Side-chain choices for a minibinder against a winged helix protein

An exposed β-strand offers a binder backbone hydrogen bonds, but the side chains around it must be accommodated too. On this target, a winged helix DNA-binding domain-containing protein, acidic, aromatic and basic groups lie close together, so a partner has to suit very different chemistry within a short stretch.

Target sequence: MHEPRFDPVIHAPARLRICAIAAASSYVEFGELQTRLDLSKSALSKQVAQLTEAGYLSEEYVTRAGRSRLRLALTEDGLQAYRDHVRALKDIIESSAPVEELERPEVSRSDAGSGVE

Starting minibinder, 94 residues: MRELADKLRDALEKNPDVDEMRILLRPHYVRVRVRTRNPRAIIRILMPIGEDFAKTTPLRVRERPRGPNILLVFIREEFAEEEEAEAEEEEEEQ

The two are predicted to dock like this:
């Protein structure tokens, strides 16, 4: 069961797309991500490194017959964090107008304490 | 650990004795698997790299000779107890 949990490491334009693509399969190749995201090697490398340092991505460099490929996969923690993040985004999107974020109406929460910041 | 993985890759990437190489980067360990007909030469290239890196990041190193395959795991010492079994797990055929 996924609890909503907004994750600022995942919530960046490129990193969210990386997680979404990687969640759809066992792994994705770096070159495929470059093409799909239209990012330079250096820009994609920085985004990948942030996910790896968070423990969300594993990177496997494979060389065979003189050809090299970098494979990326979500870790178990990464897949869970991604799913929790998606749940939090769905809650935001499916709620009424987010303009009430500044005032947090108590009517939308039956508990008196839930309106406190 | 990324810096270590990059150095290990750079050292072997063009080595003619490497038939296949896999370098797995995780937050607290790097696992190197090499298929080679010259495992001693490969180890002599890789071990100094790990030792130099260990000057700034203490590492536990595990080596498993398996005929023409080498498995080397460089694990951050701080996390070695909890990461060692996972890091040494052989990858199923893919």
């Amino acid at each position: 069961m996924h609890e909503p949990r907004f994750d600022p490491v995942i919530h960046a334009p490129a990193r969210l797309r990386i997680c979404a693509i990687a969640a759809a399969s066992s792994y994705v190749e770096f070159g495929e991500l470059q093409t799909r995201l239209d990012l330079s090697k250096s820009a994609l490398s920085k985004q990948v490194a942030q996910l790896t340092e968070a423990g969300y991505l594993s990177e496997e460099y494979v060389t065979r017959a003189g050809r090299s490929r970098l494979r990326l996969a979500l870790t178990e923690d990464g897949l869970q964090a991604y799913r929790d993040h998606v749940r939090a985004l769905k809650d935001i999107i499916e709620s009424s107008a987010p303009v009430e974020e500044l005032e947090r109406p108590e009517v939308s929460r039956s508990d008196a304490g839930s309106g406190v910041e | 650990m990324r810096e270590l993985a990059d150095k290990l890759r750079d050292a072997l990437e063009k080595n003619p004795d490497v038939d296949e190489m896999r370098i797995l980067l995780r937050p607290h360990y790097v696992r190197v698997r090499v298929r080679t007909r010259n495992p001693r030469a490969i180890i002599r290239i890789l071990m100094p790299i790990g030792e130099d890196f260990a000057k700034t990041t203490p590492l536990r190193v595990r080596e498993r000779p398996r005929g023409p395959n080498i498995l080397l795991v460089f694990i951050r010492e701080e996390f070695a107890e909890e990461e060692e079994a996972e890091a040494e797990e052989e990858e199923e055929e893919q």

All structures and outcomes here were computed predictions, and nothing was measured at the bench.

In the starting model, M21, I23 and L25 of the binder's first strand formed backbone hydrogen bonds with target T63, Y61 and E59, respectively, while its first helix also rested against the target. Each design was made from, and compared with, the best sequence up to that point, called the parent sequence.

The first design carried R22P in the binder's first strand, where arginine had packed against target E60 and V62 and formed a salt bridge with E60. The modelled interaction became much weaker, and no reliable binding pose emerged. Proline lacks an amide hydrogen and restricts the backbone, so it probably distorted the pairing strand.

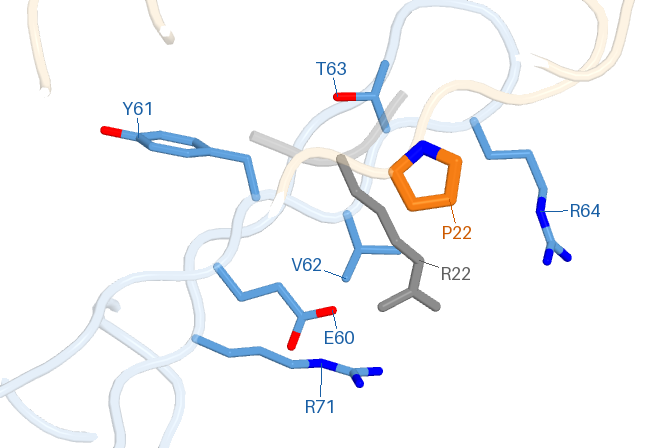
R22P is shown near target E60, V62, R64 and R71, with the old side chain gray, the new one orange and target residues blue. The close-ups each come from a single predicted structure, whose polar contacts are dashed; the discussion ignores those that don't recur across predictions.

I23Y and L25N were made together in the same strand. Both original residues had paired with the target backbone, and the leucine had also lain against target T52 and E59. This pair weakened the modelled interaction greatly, leaving the binder's placement uncertain. A bulky ring at 23 or a polar amide at 25 could have unsettled the strand, but their effects were not separated.

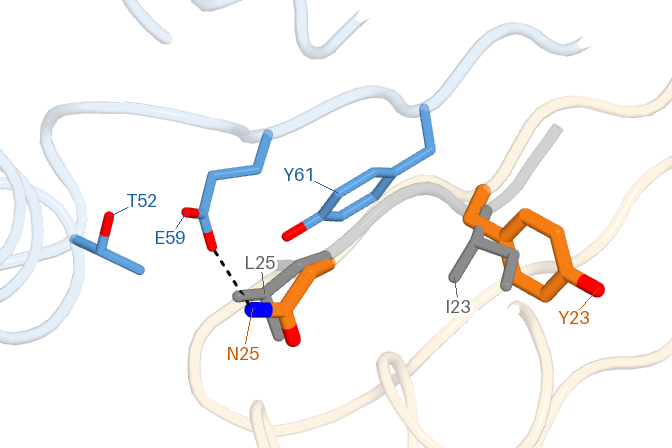
Binder substitutions I23Y and L25N appear with target T52, E59 and Y61.

Next, E20D and R22L replaced the binder residues that formed salt bridges with target R64 and E60, respectively. The result was a far weaker modelled interaction, with no dependable pose. Aspartate has a shorter reach and leucine cannot hydrogen bond through its side chain, so either polar link, or both, may have mattered.

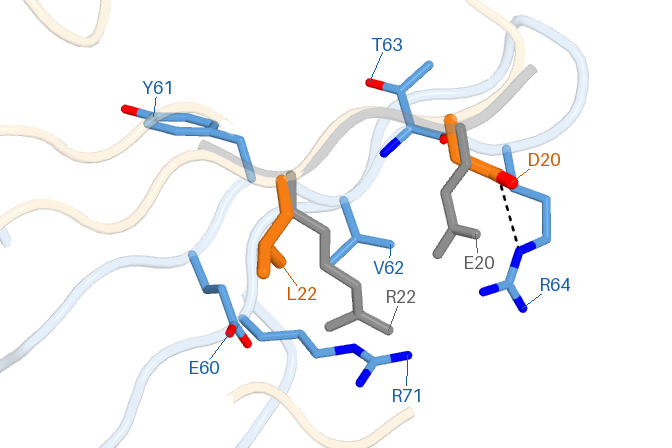
E20D and R22L are drawn beside target E60 through R64 and R71.

In the binder's second strand, R31L replaced an arginine that only grazed target E60. The modelled interaction got weaker. Leucine made no lasting target contact, and binder M21 and L24 lost their packing against target Y61 and E60, respectively. The arginine may have helped to position the neighbouring strand.

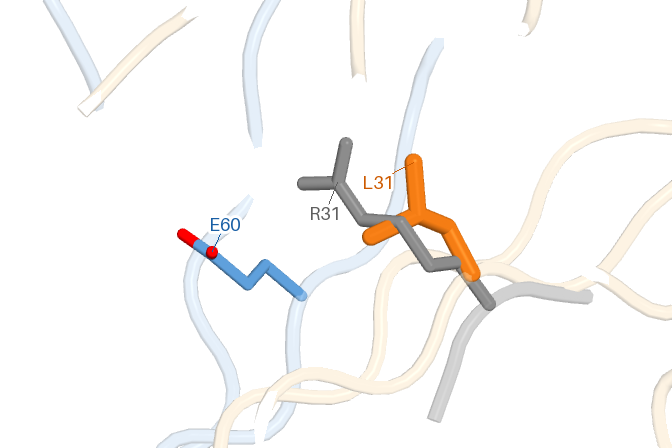
Binder R31L is shown with target E60.

Another design combined D6H in the first helix with R22S. The aspartate had made no consistent contact, whereas the arginine had bridged to target E60 while lying near the like charges of target R64 and R71. The modelled interaction grew stronger, and this design became the parent sequence. Histidine packed against target Y61 and hydrogen bonded to it, serine hydrogen bonded to target E60, and binder R2 and I23 gained packing, although M21 lost some. Serine plausibly kept a polar link while relieving repulsion, but this design alone could not assign credit.

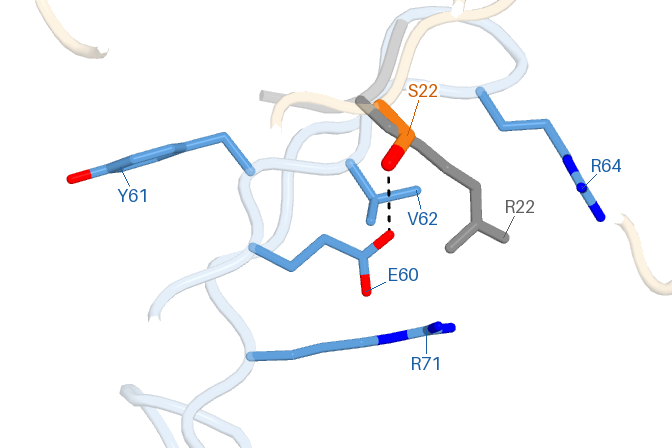
R22S is shown among target E60, Y61, V62, R64 and R71.

R9K and L24K then altered two binder residues that rested on target Y61 and E60, respectively. A large weakening of the modelled interaction followed. K9 still lay against the tyrosine, but K24 only skimmed target S58, E59 and E60, and binder R2 and P27 lost packing. Losing leucine's compact nonpolar surface was a plausible cause, though R9K may have contributed.

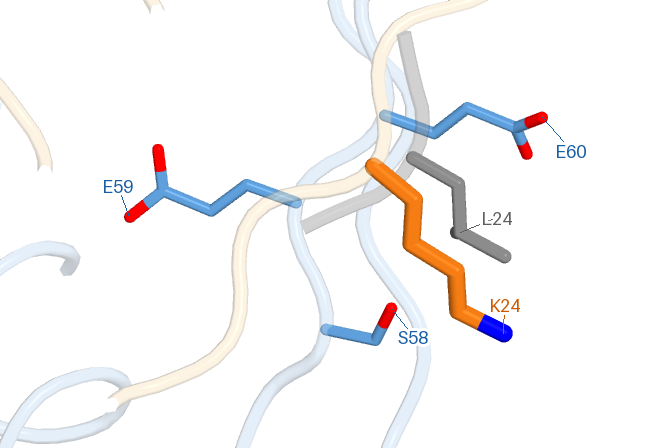
L24K appears alongside target S58, E59 and E60.

H6D was paired with L24D, replacing the histidine on target Y61 and the leucine on target E60. The modelled interaction was far weaker, and the binder could not be placed with confidence. An aspartate at 24 would put negative charge beside the target glutamate and suits strands poorly, but the simultaneous loss of histidine clouded the interpretation.

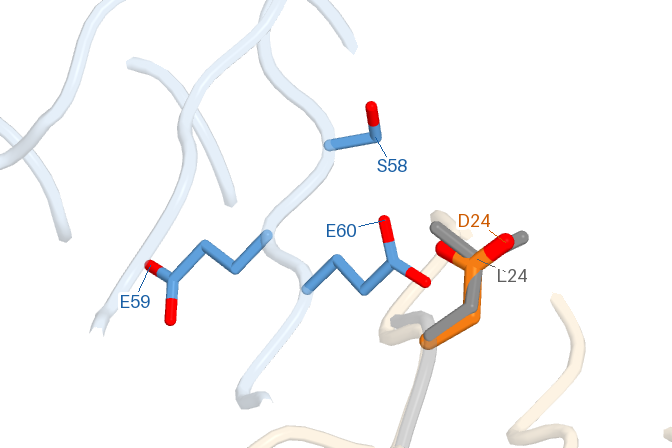
L24D is drawn with target S58, E59 and E60.

E20Y exchanged the binder glutamate that packed against target R64 and formed a salt bridge with it. This made the modelled interaction weaker. Tyrosine lay against target V62 and R64, while binder R2 and P27 lost packing elsewhere. The ring's contact apparently did not compensate for the missing charge pair.

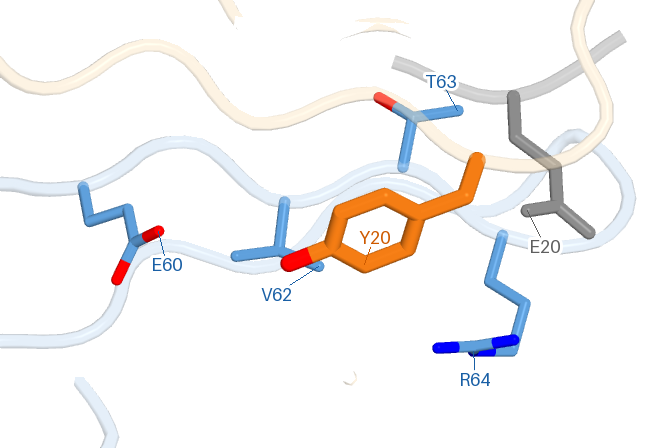
E20Y is shown near target E60, V62, T63 and R64.

One position earlier, D19Y replaced a binder aspartate with no regular target partner. The modelled interaction weakened. Tyrosine merely brushed target T63, R64 and A65, and these contacts did not explain the loss.

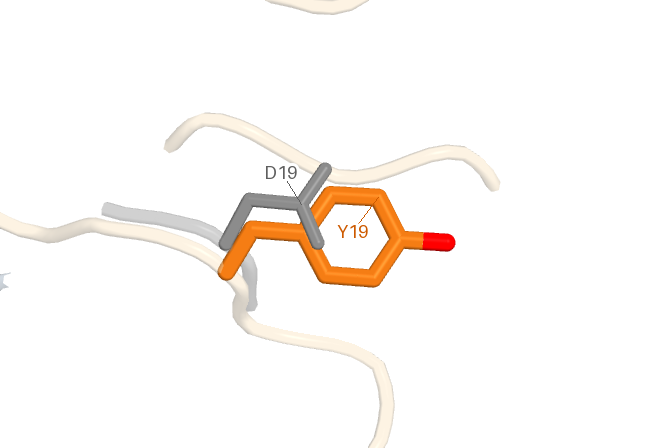
Binder D19Y is shown with no target residue close enough to draw.

I23V shortened a binder side chain that packed against target Y61, at a position that also paired with that residue's backbone. The modelled interaction strengthened, and the substitution joined the parent sequence. Valine kept both contacts, so they offered no clear explanation. A smaller β-branched residue, well suited to a strand, may simply have fitted more comfortably.

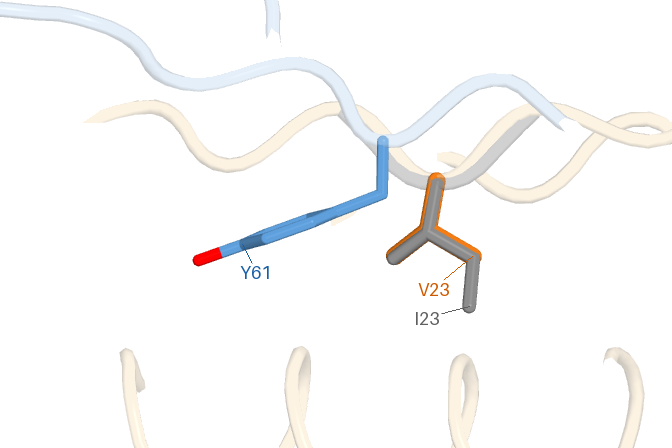
Binder I23V appears beside target Y61.

E13K and L25M came together. The glutamate, in the binder's first helix, had hydrogen bonded to target S68, and the leucine had paired with and packed against target E59. The modelled interaction turned out much weaker. Methionine preserved the leucine's contacts, but lysine lost the hydrogen bond and only grazed target Y61. Binder V23 also lost its packing on that tyrosine, and binder R26 its salt bridge to target E76. The charge reversal was a reasonable suspect, although neither substitution was tested alone.

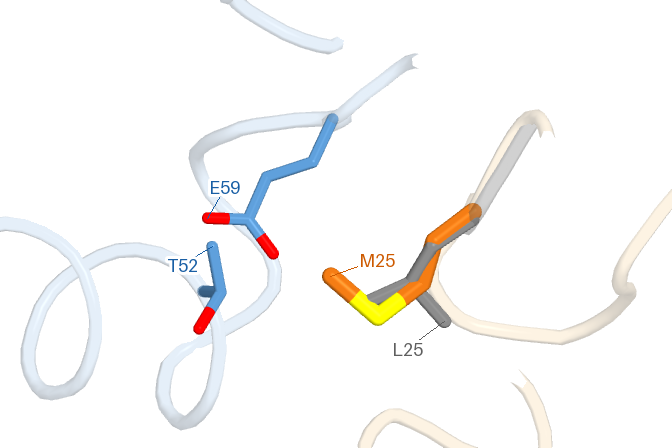
L25M is drawn with target T52 and E59.

In the loop after the binder's first strand, P27K replaced a proline that sat against target G55 and T75. A stronger modelled interaction resulted, and the lysine was carried forward in the parent sequence. It packed against target E53 and G55, while binder R26 traded its salt bridge with target E76 for packing on target S58. Binder E86 also no longer lay near the like charge of target E76. Positive charge near an acidic residue, or a more flexible loop, may have helped.

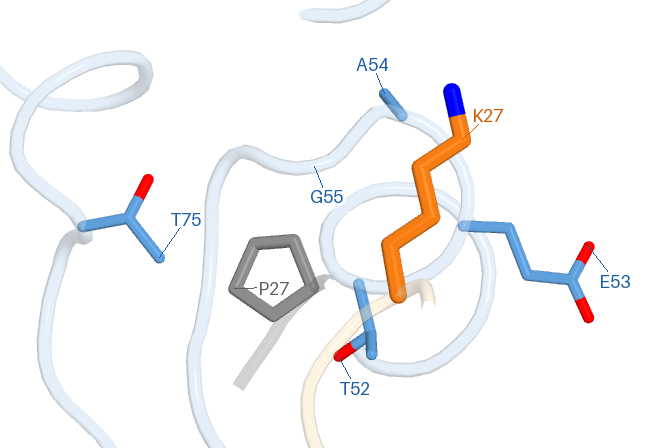
P27K is shown with target T52 through G55 and T75.

E89A removed a charge from the binder's third helix, at a position with no persistent target contact. The modelled interaction was essentially unchanged, so the parent sequence stayed as it was. Alanine made no contact either, as expected for a position outside the interface.

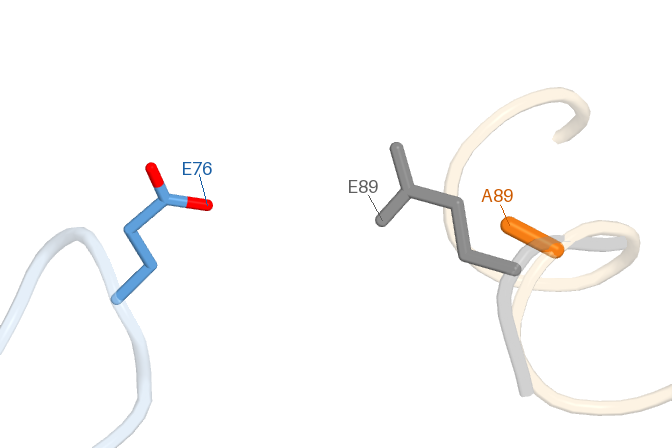
Binder E89A appears with target E76.

R9P replaced the arginine in the binder's first helix that leaned on target Y61. Here the modelled interaction became weaker. Proline held no stable contact with the target, and it probably strained the helix as well as removing the packing.

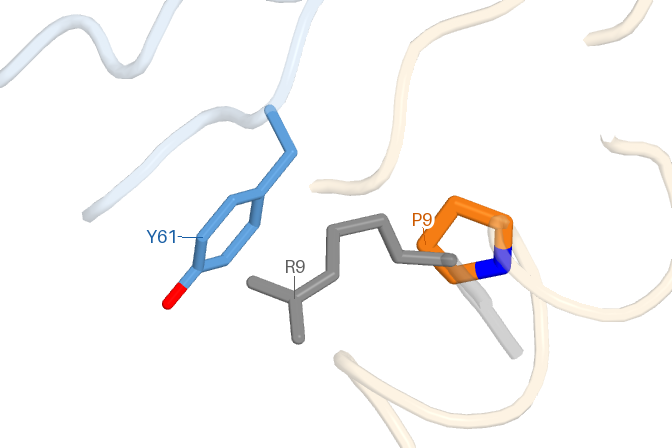
Binder R9P is drawn with target Y61.

F53Y added a hydroxyl to a residue in the binder's second helix that had not engaged the target. The modelled interaction held about level, and the substitution was not kept. Tyrosine likewise found no target partner, which probably explained the indifference.

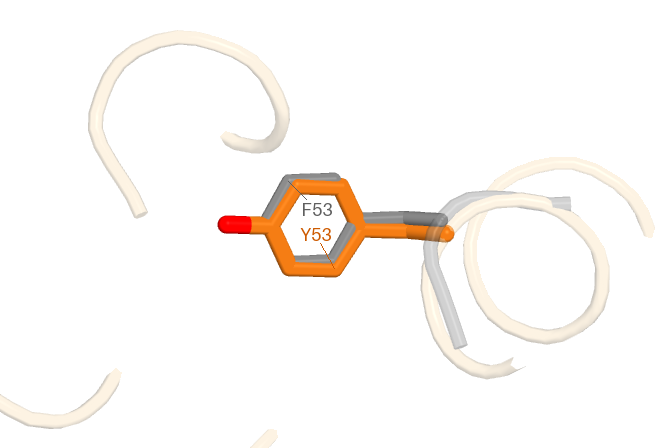
Binder F53Y is shown without target residues, none being near enough to draw.

H6D was then made alone, removing the histidine's hydrogen bond and packing with target Y61. Little changed in the strength of the modelled interaction, and the parent sequence retained histidine. Aspartate made no lasting contact, but binder E13 hydrogen bonded to target Y61, and binder M21 and S22 gained packing, perhaps in compensation. In hindsight, this pointed to R22S as the main source of the earlier gain and L24D as the main source of the earlier loss, although the parent sequence had since changed.

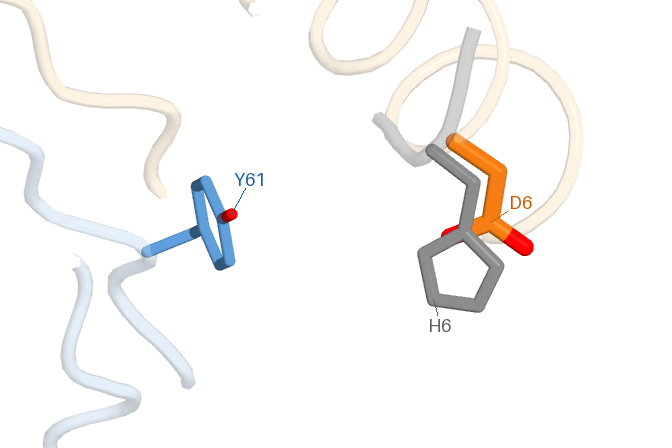
Binder H6D appears next to target Y61.

K27R swapped the binder's loop lysine, which lay against target E53 and G55, for another basic residue. The modelled interaction stayed about as strong, and lysine remained. Arginine packed against target E53, A54 and G55 and hydrogen bonded to the E53 backbone. The added contacts brought no evident benefit, suggesting that either long, positive side chain sufficed.

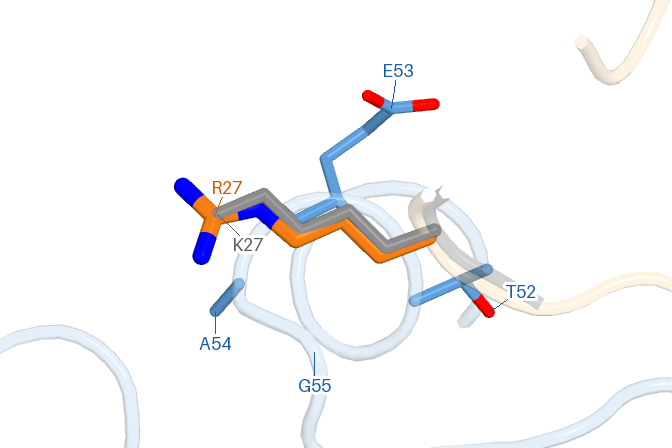
K27R is shown beside target T52, E53, A54 and G55.

M21I changed a binder strand residue that paired with the backbone of target T63 and packed against it. There was no appreciable change in the modelled interaction, and methionine was retained. Isoleucine preserved both contacts, consistent with a position that accepts more than one nonpolar shape.

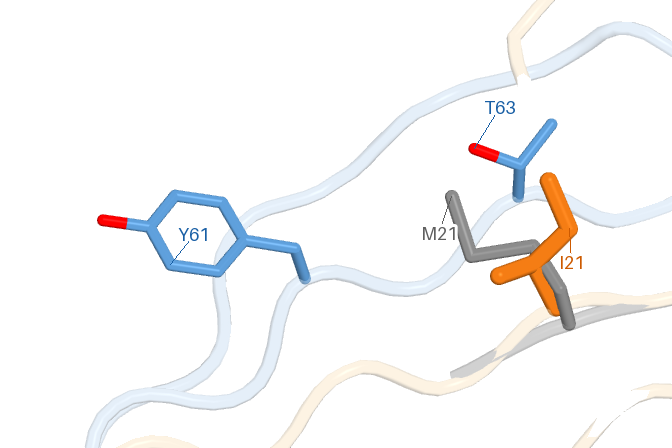
M21I is drawn with target Y61 and T63.

The best design overall carried D6H, R22S, I23V and P27K. Its modelled interaction was far stronger than that of the starting binder, and its interface was predicted with confidence.

Final sequence: MRELAHKLRDALEKNPDVDEMSVLLRKHYVRVRVRTRNPRAIIRILMPIGEDFAKTTPLRVRERPRGPNILLVFIREEFAEEEEAEAEEEEEEQ

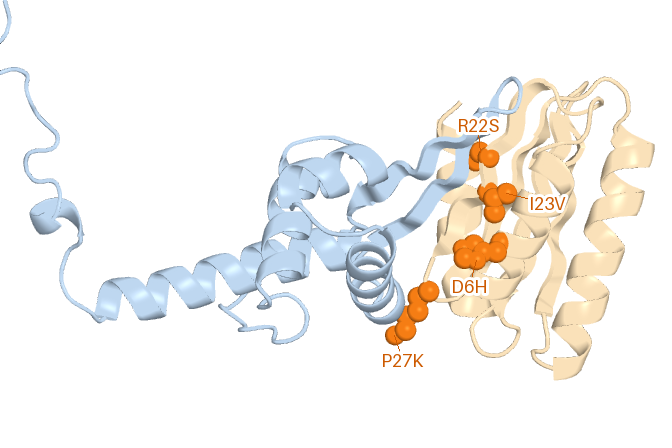
The whole final complex is shown with the target pale blue, the binder pale orange and the side chains that differ from the start as orange spheres.

For this target, the predictions favored an intact binder strand whose positions 21, 23 and 25 paired with the backbone of target T63, Y61 and E59. Nonpolar side chains suited these positions: methionine or isoleucine at 21, valine at 23 and leucine at 25. Between them, the preferred residues were a glutamate at 20 for target R64, a small polar serine at 22 for target E60, and a leucine at 24 resting on that same glutamate.

Around the strand, the favored binder had R2 bridging to target E59, R9 lying on target Y61, E13 hydrogen bonding to target S68, and lysine or arginine at 27 near target E53. Binder positions 6, 53 and 89 tolerated the single substitutions tried. The predictions argued against proline in the pairing strand or the contacting helix, tyrosine at binder position 19 or 20, and leucine in place of binder R31. With less certainty, because the evidence came from paired substitutions, they also advised against a charge at binder position 24, a large ring at 23, a polar residue at 25 and a reversed charge at 13.